# Designing a minibinder against an archaeal tRNA-splicing endonuclease

The binder covers an exposed strand near the C-terminus of an archaeal tRNA-splicing endonuclease, along with the helices and loops on either side.

Target sequence: MELQKNKITESSPKEIEFLRTRGFGSLVSPTLLRLSPCEALYLCKRLGIKISSGKKPLPHAALEKLLSKKDKYLPLRYRCFEHLRAQGRICREHSIPSPYLRVYSRGIGREEERAQTIVRVCDKGWKFSRASLLREIAVAHFMRKELVLAFPEGAGIAFLKISKISFD

Starting binder: MSTEEALEKLKEALIEILNEDDISKDEIIIIPAETVFSPKKRYLVIFFKKKGNKTVAYSGLYDKKSEREKEIKKIVKKLK

Predicted structure:
Amino acid sequence: MELQKNKITESSPKEIEFLRTRGFGSLVSPTLLRLSPCEALYLCKRLGIKISSGKKPLPHAALEKLLSKKDKYLPLRYRCFEHLRAQGRICREHSIPSPYLRVYSRGIGREEERAQTIVRVCDKGWKFSRASLLREIAVAHFMRKELVLAFPEGAGIAFLKISKISFD
Amino acid sequence: MSTEEALEKLKEALIEILNEDDISKDEIIIIPAETVFSPKKRYLVIFFKKKGNKTVAYSGLYDKKSEREKEIKKIVKKLK
């Protein structure tokens, strides 16, 4: 894998096949695979796959620091990604920095057009406004998806699925 | 963080919502939740009602869904 201008790509046909069969990356052309920030970190840290900037190899910690420079959500988003991906769940990220992961269910996989779950990563400074909470629930409901709040700070990660809010 | 800590953080955030917005004083807001992506499934609920100038919040954590549903019925009757 190569890092150039904040983009992480793979061009080797053998490595592209390996990554694609495991649900990593998106093809930008028939010969070029692009990896998301969390995907690249996972491949580097958990699978020991090498990443370079030019001819200089980057260890996982240096890669995370570099990618976090323009993405304040990345450190905690990665903790959630790592946990879910280690369980065998395919996770997708937005193209821009965000606190969200889109998560596919195990065993239902490729029959589904879209991710089943939206995970919102909550840090210590996380605040709800009524408008924000109601919007996130409404968007998930409109898209027929589950909303999950993730709390990755401290030991362990709590994932709470929010059901339909009721008024009585 | 633990499920218990996450429940408290969620409850605190929701209380702030009720204090920021002009929510109807006669509404009971019921927010059921459950743990996912973990080996143990736990069931949660948070209730909110405004009482005068105060927000009253109750929360519970249960090992069984049926226990949570029974408690929801009790709390709704008590808050009416």
């Amino acid at each position: 894998m190569e890092l150039q201008k904040n983009k992480i790509t793979e061009s080797s046909p053998k490595e592209i096949e390996f990554l694609r069969t495991r649900g990593f990356g998106s093809l930008v052309s028939p010969t070029l695979l692009r990896l998301s920030p969390c995907e690249a970190l996972y491949l580097c840290k958990r699978l020991g796959i090498k990443i370079s900037s030019g001819k200089k190899p980057l260890p996982h910690a240096a890669l995370e620091k570099l990618l976090s420079k323009k993405d304040k959500y990345l450190p905690l988003r990665y903790r959630c990604f790592e946990h879910l991906r280690a369980q065998g769940r395919i996770c997708r990220e937005h193209s821009i920095p965000s606190p969200y992961l889109r998560v596919y269910s195990r065993g239902i996989g490729r029959e589904e057009e879209r991710a089943q779950t939206i995970v919102r990563v909550c840090d210590k400074g996380w605040k709800f406004s009524r408008a924000s909470l109601l919007r996130e629930i409404a968007v998930a409901h409109f898209m027929r998806k589950e909303l999950v709040l993730a709390f990755p700070e401290g030991a362990g990660i709590a994932f709470l699925k929010i059901s339909k809010i009721s008024f009585d | 963080m633990s499920t218990e800590e996450a429940l408290e953080k969620l409850k605190e955030a929701l209380i702030e919502i009720l204090n920021e917005d002009d929510i109807s004083k006669d509404e009971i807001i019921i927010i059921p939740a459950e743990t996912v992506f973990s080996p143990k499934k736990r069931y949660l609920v948070i209730f909110f009602k405004k009482k005068g100038n105060k927000t009253v919040a109750y929360s519970g954590l249960y090992d069984k869904k049926s226990e949570r549903e029974k408690e929801i019925k009790k709390i709704v009757k008590k808050l009416k």

The binder has 80 residues, and every higher-numbered residue named here belongs to the target. All structures and outcomes come from computation, with nothing measured experimentally. Each variant is built on and compared with the reference, the best design so far.

## 1. I30Q + F37A

Binder Ile30 pairs with the backbone of target Ser166, while Phe37 sits in a pocket that includes target Leu84, Val103, Val148 and Phe159. What happens when both are replaced?

The variant ranks far lower and yields no reliable bound structure. Emptying the pocket is a plausible cause, though the replacements cannot be separated.

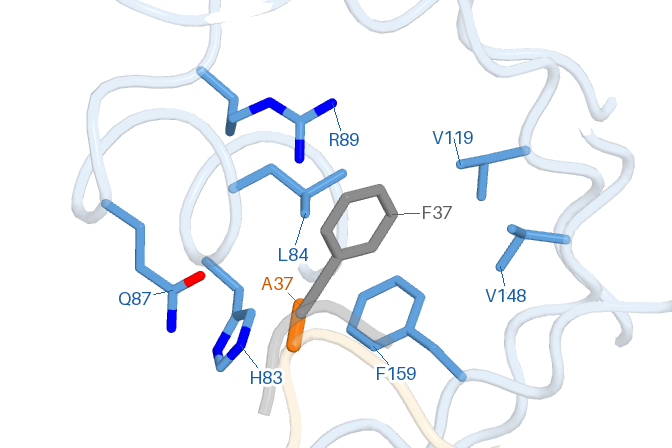
F37A near Leu84, Val148 and Phe159, with the old side chain gray, the new one orange and target residues blue. Here and below, any dashes link polar atoms that lie close in one sampled model; only those that persist from model to model count as bonds in the text.

## 2. I28D + I31H

On the binder's first strand, Ile28 pairs with target Asp168 and Ile31 rests against Ile165. How do polar side chains fare here?

They score below the reference. Asp28 meets Phe167, and His31 contacts Ile162 and Lys164 while hydrogen-bonding to the Ser163 backbone. That bond may not repay placing polar groups among hydrophobic neighbors.

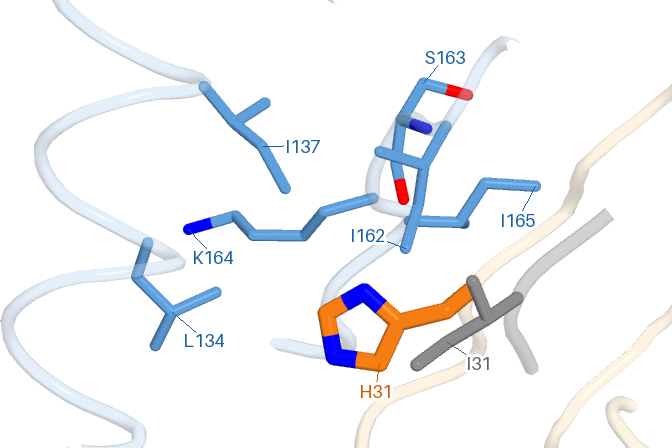
I31H beside target Ile162, Ser163 and Lys164.

## 3. A6S + I29M + E34K

Ala6 touches target Phe151 and Leu160, Ile29 touches Phe167, and Glu34 forms a salt bridge with Lys161. What do these replacements do?

A weaker binder is expected. Ser6 moves to Glu153 and Ala158, and Met29 to Arg130 and Leu134. Lys34 keeps its backbone bond but puts positive charge beside Lys161, so repulsion may contribute.

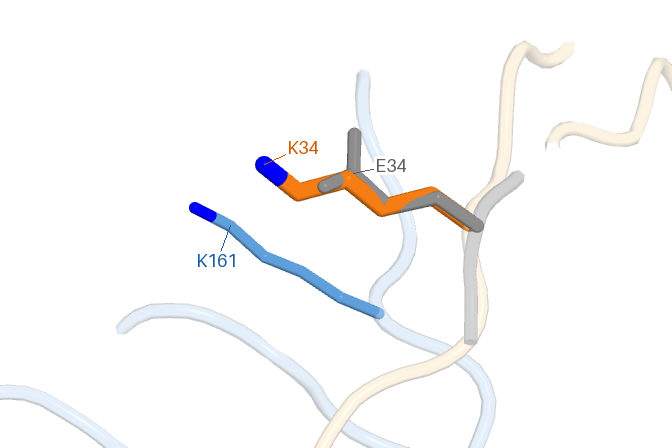
E34K next to target Lys161.

## 4. P32A + L44A

Pro32 pairs with target Ser163, and Leu44, on the second strand, leans on Leu160. How do alanines compare?

They rank higher, and both carry forward. Ala32 keeps the Ser163 bond and touches Ile165, whose backbone now pairs with binder Ile30. Ala44 has no lasting contact. Removing proline probably allows more regular strand pairing, although neither replacement is tested alone.

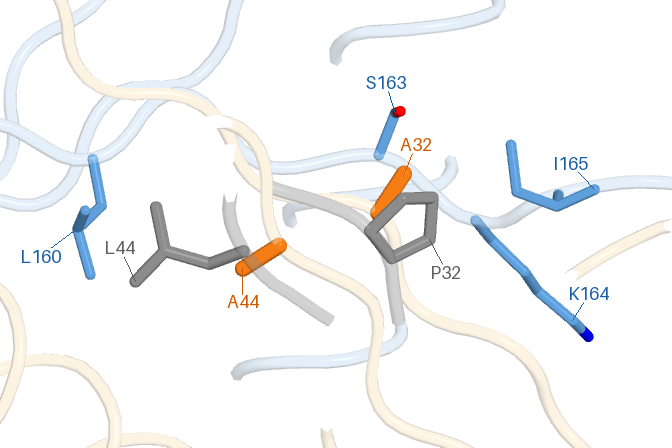
P32A + L44A with target Leu160, Ser163 and Ile165.

## 5. S2T + I17E + Y58F

Ser2 grazes target Ala158, Tyr58 has no stable partner, and Ile17, on the first helix, lies against Arg130, Leu133 and Leu134. Where does this variant land?

It scores above the reference and takes its place. Glu17 hydrogen-bonds to Ser132 and the backbones of Leu133 and Leu134, while the other positions gain nothing. Its carboxylate plausibly caps exposed amides at the start of a target helix, though its effect is not isolated.

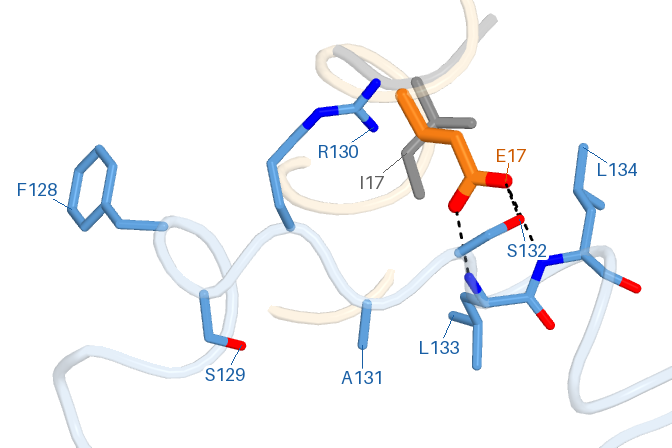
I17E beside target Ser132, Leu133 and Leu134.

## 6. A13R + I28T + I31L

Ala13 contacts target Trp126, Ile28 brushes Phe167, and Ile31 now meets Lys164. Does replacing them move the ranking?

It stays about level. Arg13 bonds to the backbones of Trp126 and Phe128, Thr28 rests on Phe167, and Leu31 adds Ile162. Contacts lost at Leu133 and Leu160 may offset these gains.

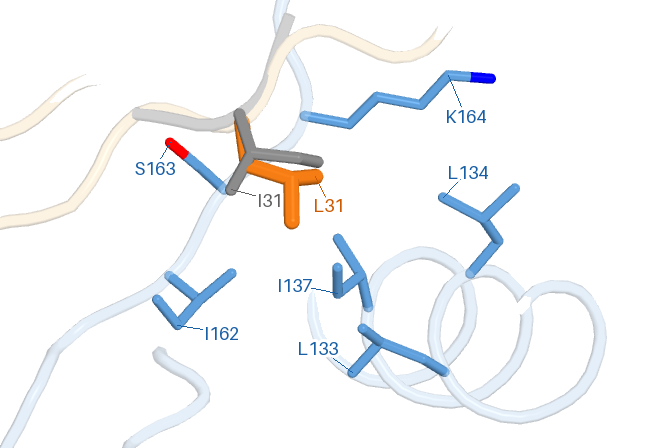
I31L near target Ile162 and Lys164.

## 7. K9I + L18F + T35S

Lys9 lies against target Phe151, Leu18 skims Leu134, and Thr35 skims Phe159 and Leu160. What follows from changing them together?

The design ranks lower. Ile9 and Ser35 keep the same partners, and Phe18 reaches Arg130. These contacts do not explain the decline.

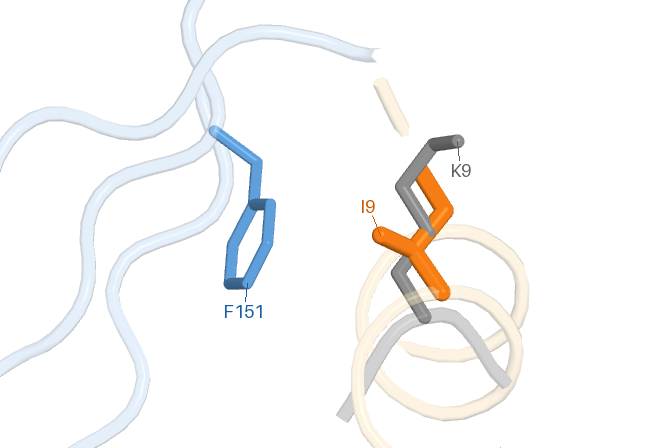
K9I beside target Phe151.

## 8. I28T + S38T

Ile28 only brushes target Phe167, and loop residue Ser38 has no regular partner. What do threonines bring?

The variant scores about the same. Thr28 settles against Phe167, while Thr38 grazes His83, Gln87, Ile157 and Phe159, probably too lightly to matter.

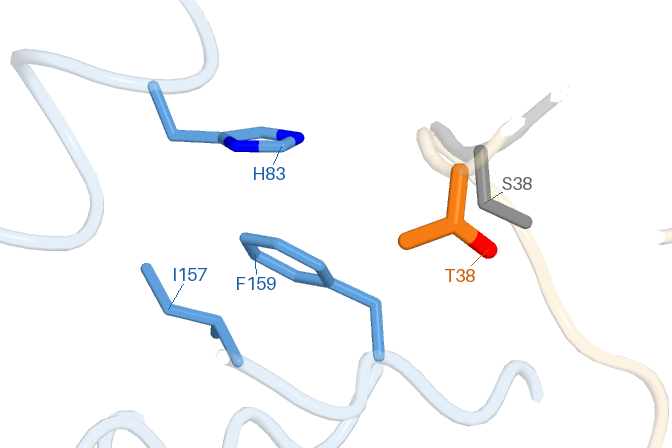
S38T near target His83, Ile157 and Phe159.

## 9. L10A + E20Q + A32Y

Leu10 loosely meets target Trp126, Leu133, Leu149 and Ile162, Glu20 has no steady partner, and Ala32 contacts Ser163 and Ile165. How does this combination fare?

It is expected to be a much weaker binder. Ala10 meets Phe128, Tyr32 turns to Lys164, and the binder shifts, losing Met1's bonds to Glu153 and Gly156. Less bulk on the helix and more on the strand may each disturb the fit.

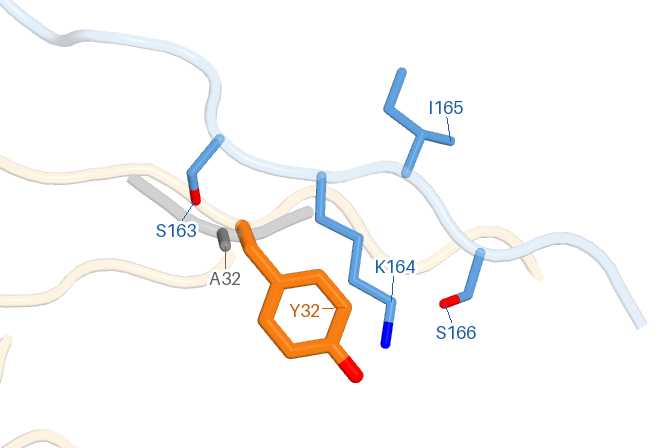
A32Y alongside target Ser163, Lys164 and Ile165.

## 10. E16D + E34N + F37Y

Glu16 grazes target Lys127, Glu34 bridges to Lys161, and Phe37 fills its pocket. What is the effect of these related side chains?

The ranking hardly changes, and Asp16 remains peripheral. Tyr37 retains most pocket contacts, and Asn34 keeps the backbone bond without the salt bridge. Either ring apparently serves, and the bridge seems dispensable.

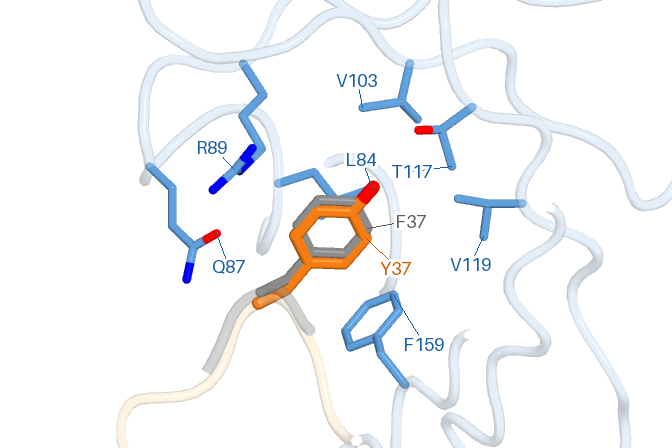
F37Y among target Leu84, Arg89 and Phe159.

## 11. M1Q + E16S + V76T

Met1 touches target Phe151 and bonds to the backbones of Glu153, Ala155 and Gly156. Glu16 skims Lys127, and Val76 meets Phe167. Where do their replacements rank?

They rank alongside the reference. Ser16 makes only light contacts and Thr76 keeps Phe167. Gln1 loses its hold on the target, suggesting that the first residue's contacts are not essential.

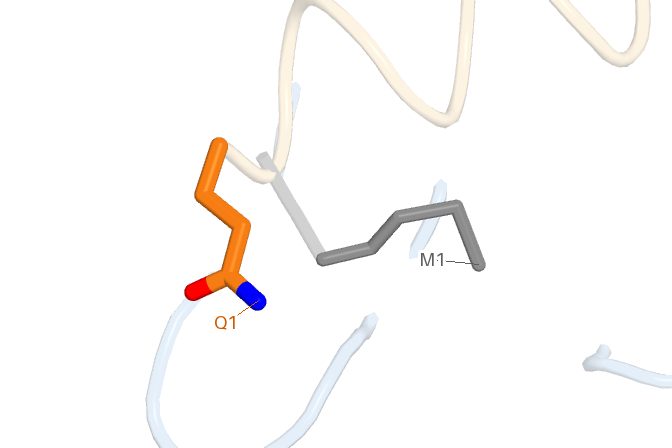
M1Q, with the old binder laid onto the new pose and no target residue close enough to draw.

## 12. L14E + E17L + F37L

Leu14 rests on target Leu133 and Leu134, Glu17 bonds to their backbones, and Phe37 occupies the pocket. What results from exchanging these side chains?

The variant scores far below the reference. Glu14 merely grazes Arg130, Leu17 has no lasting contact, and Leu37 retains only Phe159. Both the helix site and the pocket probably suffer, in unknown proportions.

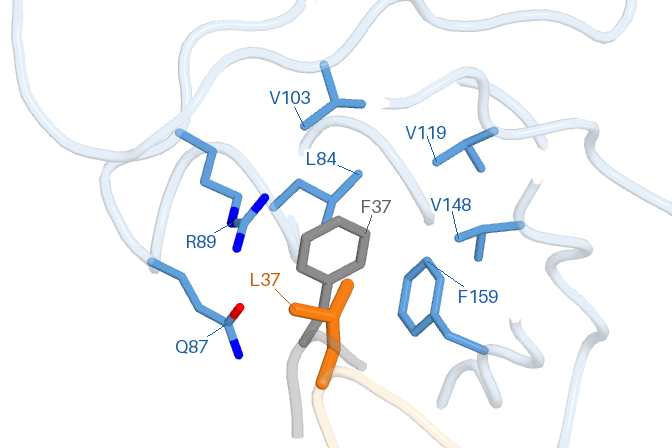
F37L with target Leu84, Val148 and Phe159.

## 13. A13V + F37M

Ala13 touches target Trp126, and Phe37 contacts Leu84, Arg89, Val103, Val148 and Phe159. How do other hydrophobic residues perform?

They rank far lower. Val13 meets Phe128, Arg130 and Leu133, while Met37 keeps only Leu84 and Phe159. A flexible chain likely fills the pocket less well than a ring, though valine may share the blame.

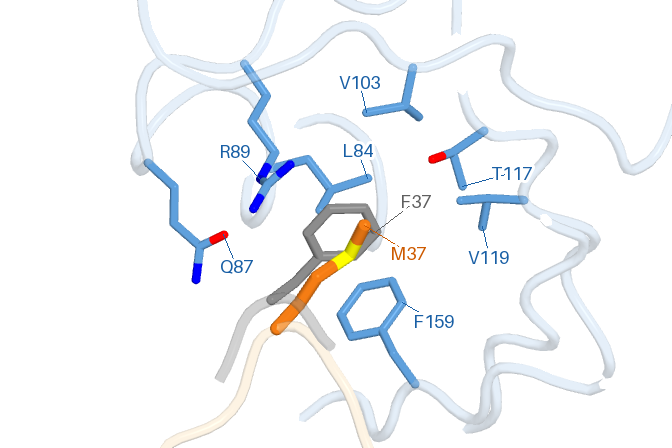
F37M amid target Leu84, Val103 and Phe159.

## 14. A6V + E17I + I30M

Ala6 contacts target Phe151 and Leu160, Glu17 bonds around Ser132, and Ile30 lies on Ile165 and Phe167. What is predicted for this set?

Much weaker binding is expected, with a shifted pose. Val6 meets Phe128 and Phe151, Ile17 touches Arg130 and Leu134 without hydrogen bonds, and Met30 keeps only its backbone bond. Losing the glutamate's bonds and the strand packing may both count.

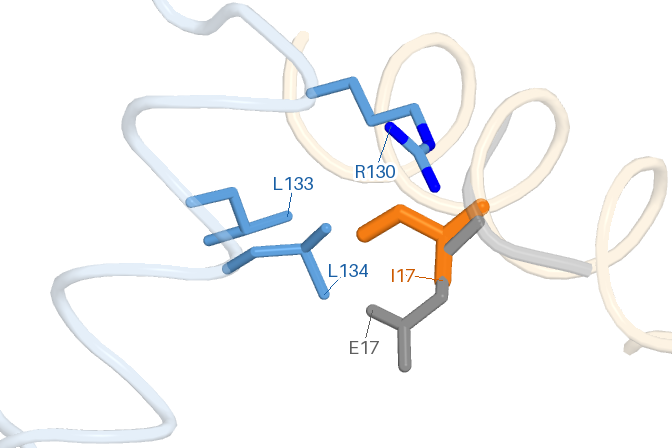
E17I near target Arg130, Leu133 and Leu134, with the old binder laid onto the new pose.

## 15. A13R + I29L

Ala13 sits against target Trp126, and Ile29 against Leu134. Do arginine and leucine change matters?

The design scores on a par with the reference. Leu29 switches to Lys164. Arg13 keeps Trp126 and bonds to Ser129, but repulsion from nearby Arg120 may cancel the benefit.

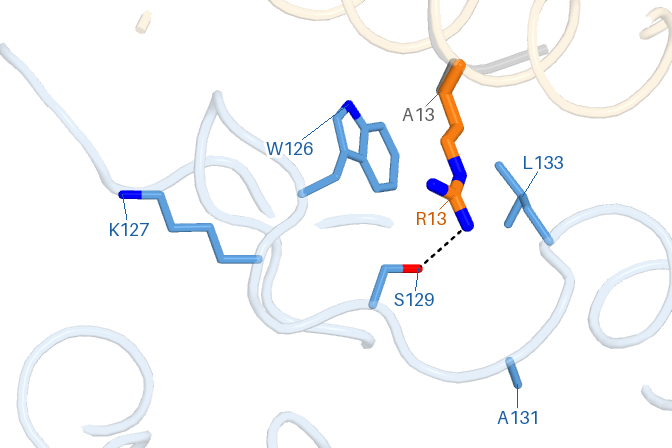
A13R beside target Trp126 and Ser129.

## 16. I28T + I31L

Ile28 skims target Phe167, and Ile31 contacts Lys164. How does this pair do without A13R?

It ranks about even. Thr28 rests on Phe167, and Leu31 adds Ile137 while keeping Lys164. Leucine seems to preserve the hydrophobic character suited to this spot.

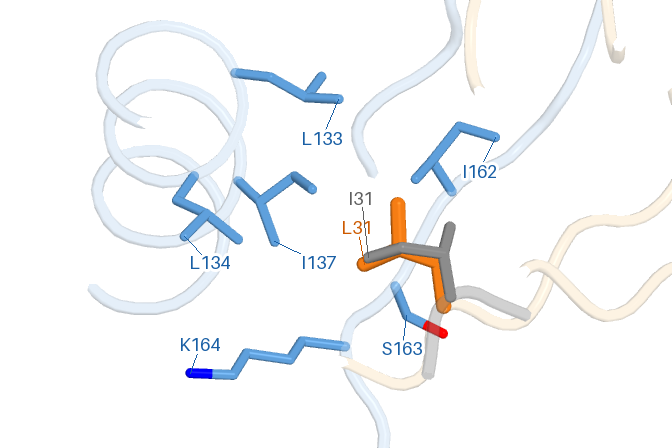
I31L with target Ile137 and Lys164.

## 17. S38T + V76I

Ser38 lacks a stable contact, and Val76, on the second helix, touches target Phe167. What does an extra carbon on each do?

Predicted binding is essentially unchanged. Thr38 brushes Gln87, Ile157 and Phe159, and Ile76 stays on Phe167, so little new surface is likely buried.

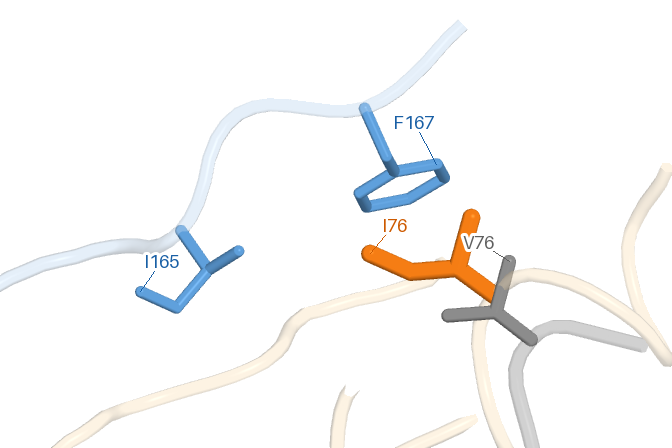
V76I near target Ile165 and Phe167.

## 18. A6V + E34D

Ala6 lies against target Phe151 and Leu160, and Glu34 pairs its charge with Lys161. How do a larger hydrophobe and a shorter acid compare?

They score about level with the reference. Val6 contacts Trp126 and Phe151. Asp34 loses the salt bridge but keeps the backbone bond, again suggesting that the bridge adds little.

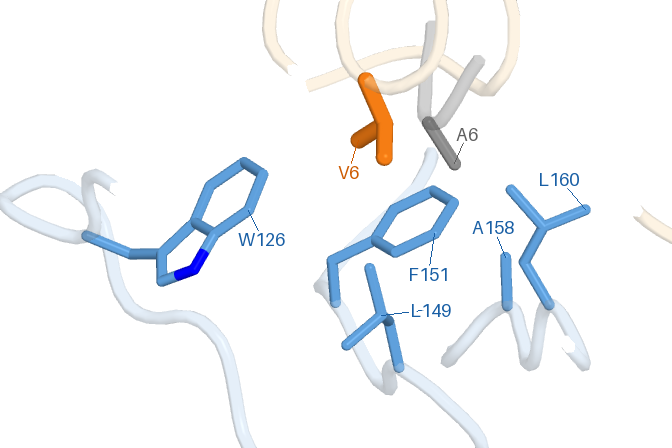
A6V among target Trp126, Phe151 and Leu160.

## What this target wants

The best design is variant 5, which carries S2T + I17E + P32A + L44A + Y58F and ranks above the start with a confidently predicted interface.

Final binder: MTTEEALEKLKEALIEELNEDDISKDEIIIIAAETVFSPKKRYAVIFFKKKGNKTVAFSGLYDKKSEREKEIKKIVKKLK

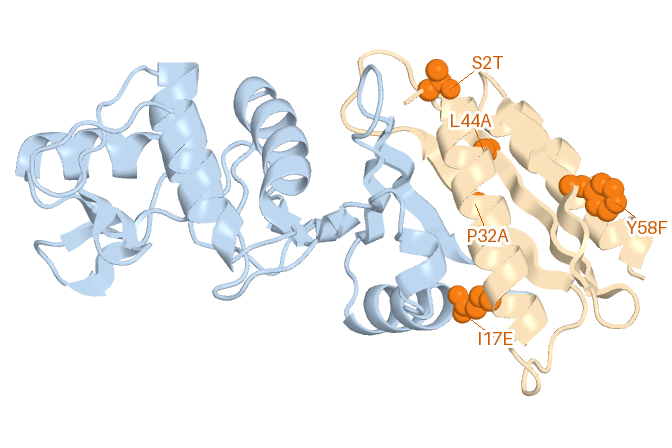
The final complex, with the target pale blue, the binder pale orange and side chains that differ from the start as orange spheres.

The predictions favor a binder whose residues 30 to 36 pair with the target backbone from Ile165 to Phe159, with isoleucine at 30, an aliphatic residue at 31 and alanine at 32. They also favor phenylalanine or tyrosine at 37, in the pocket lined by target Leu84, Val148 and Phe159. On the first helix, the preferred arrangement has hydrophobic Leu14 against target Leu133 and Leu134, and Glu17 hydrogen-bonding to their backbones.

Binder positions 1, 16, 38 and 76 tolerate the replacements tried, and 34 accepts asparagine or aspartate. The predictions disfavor nonaromatic residues at 37, hydrophobic ones at 17, tyrosine at 32 and lysine at 34, although each warning rests on variants with several replacements.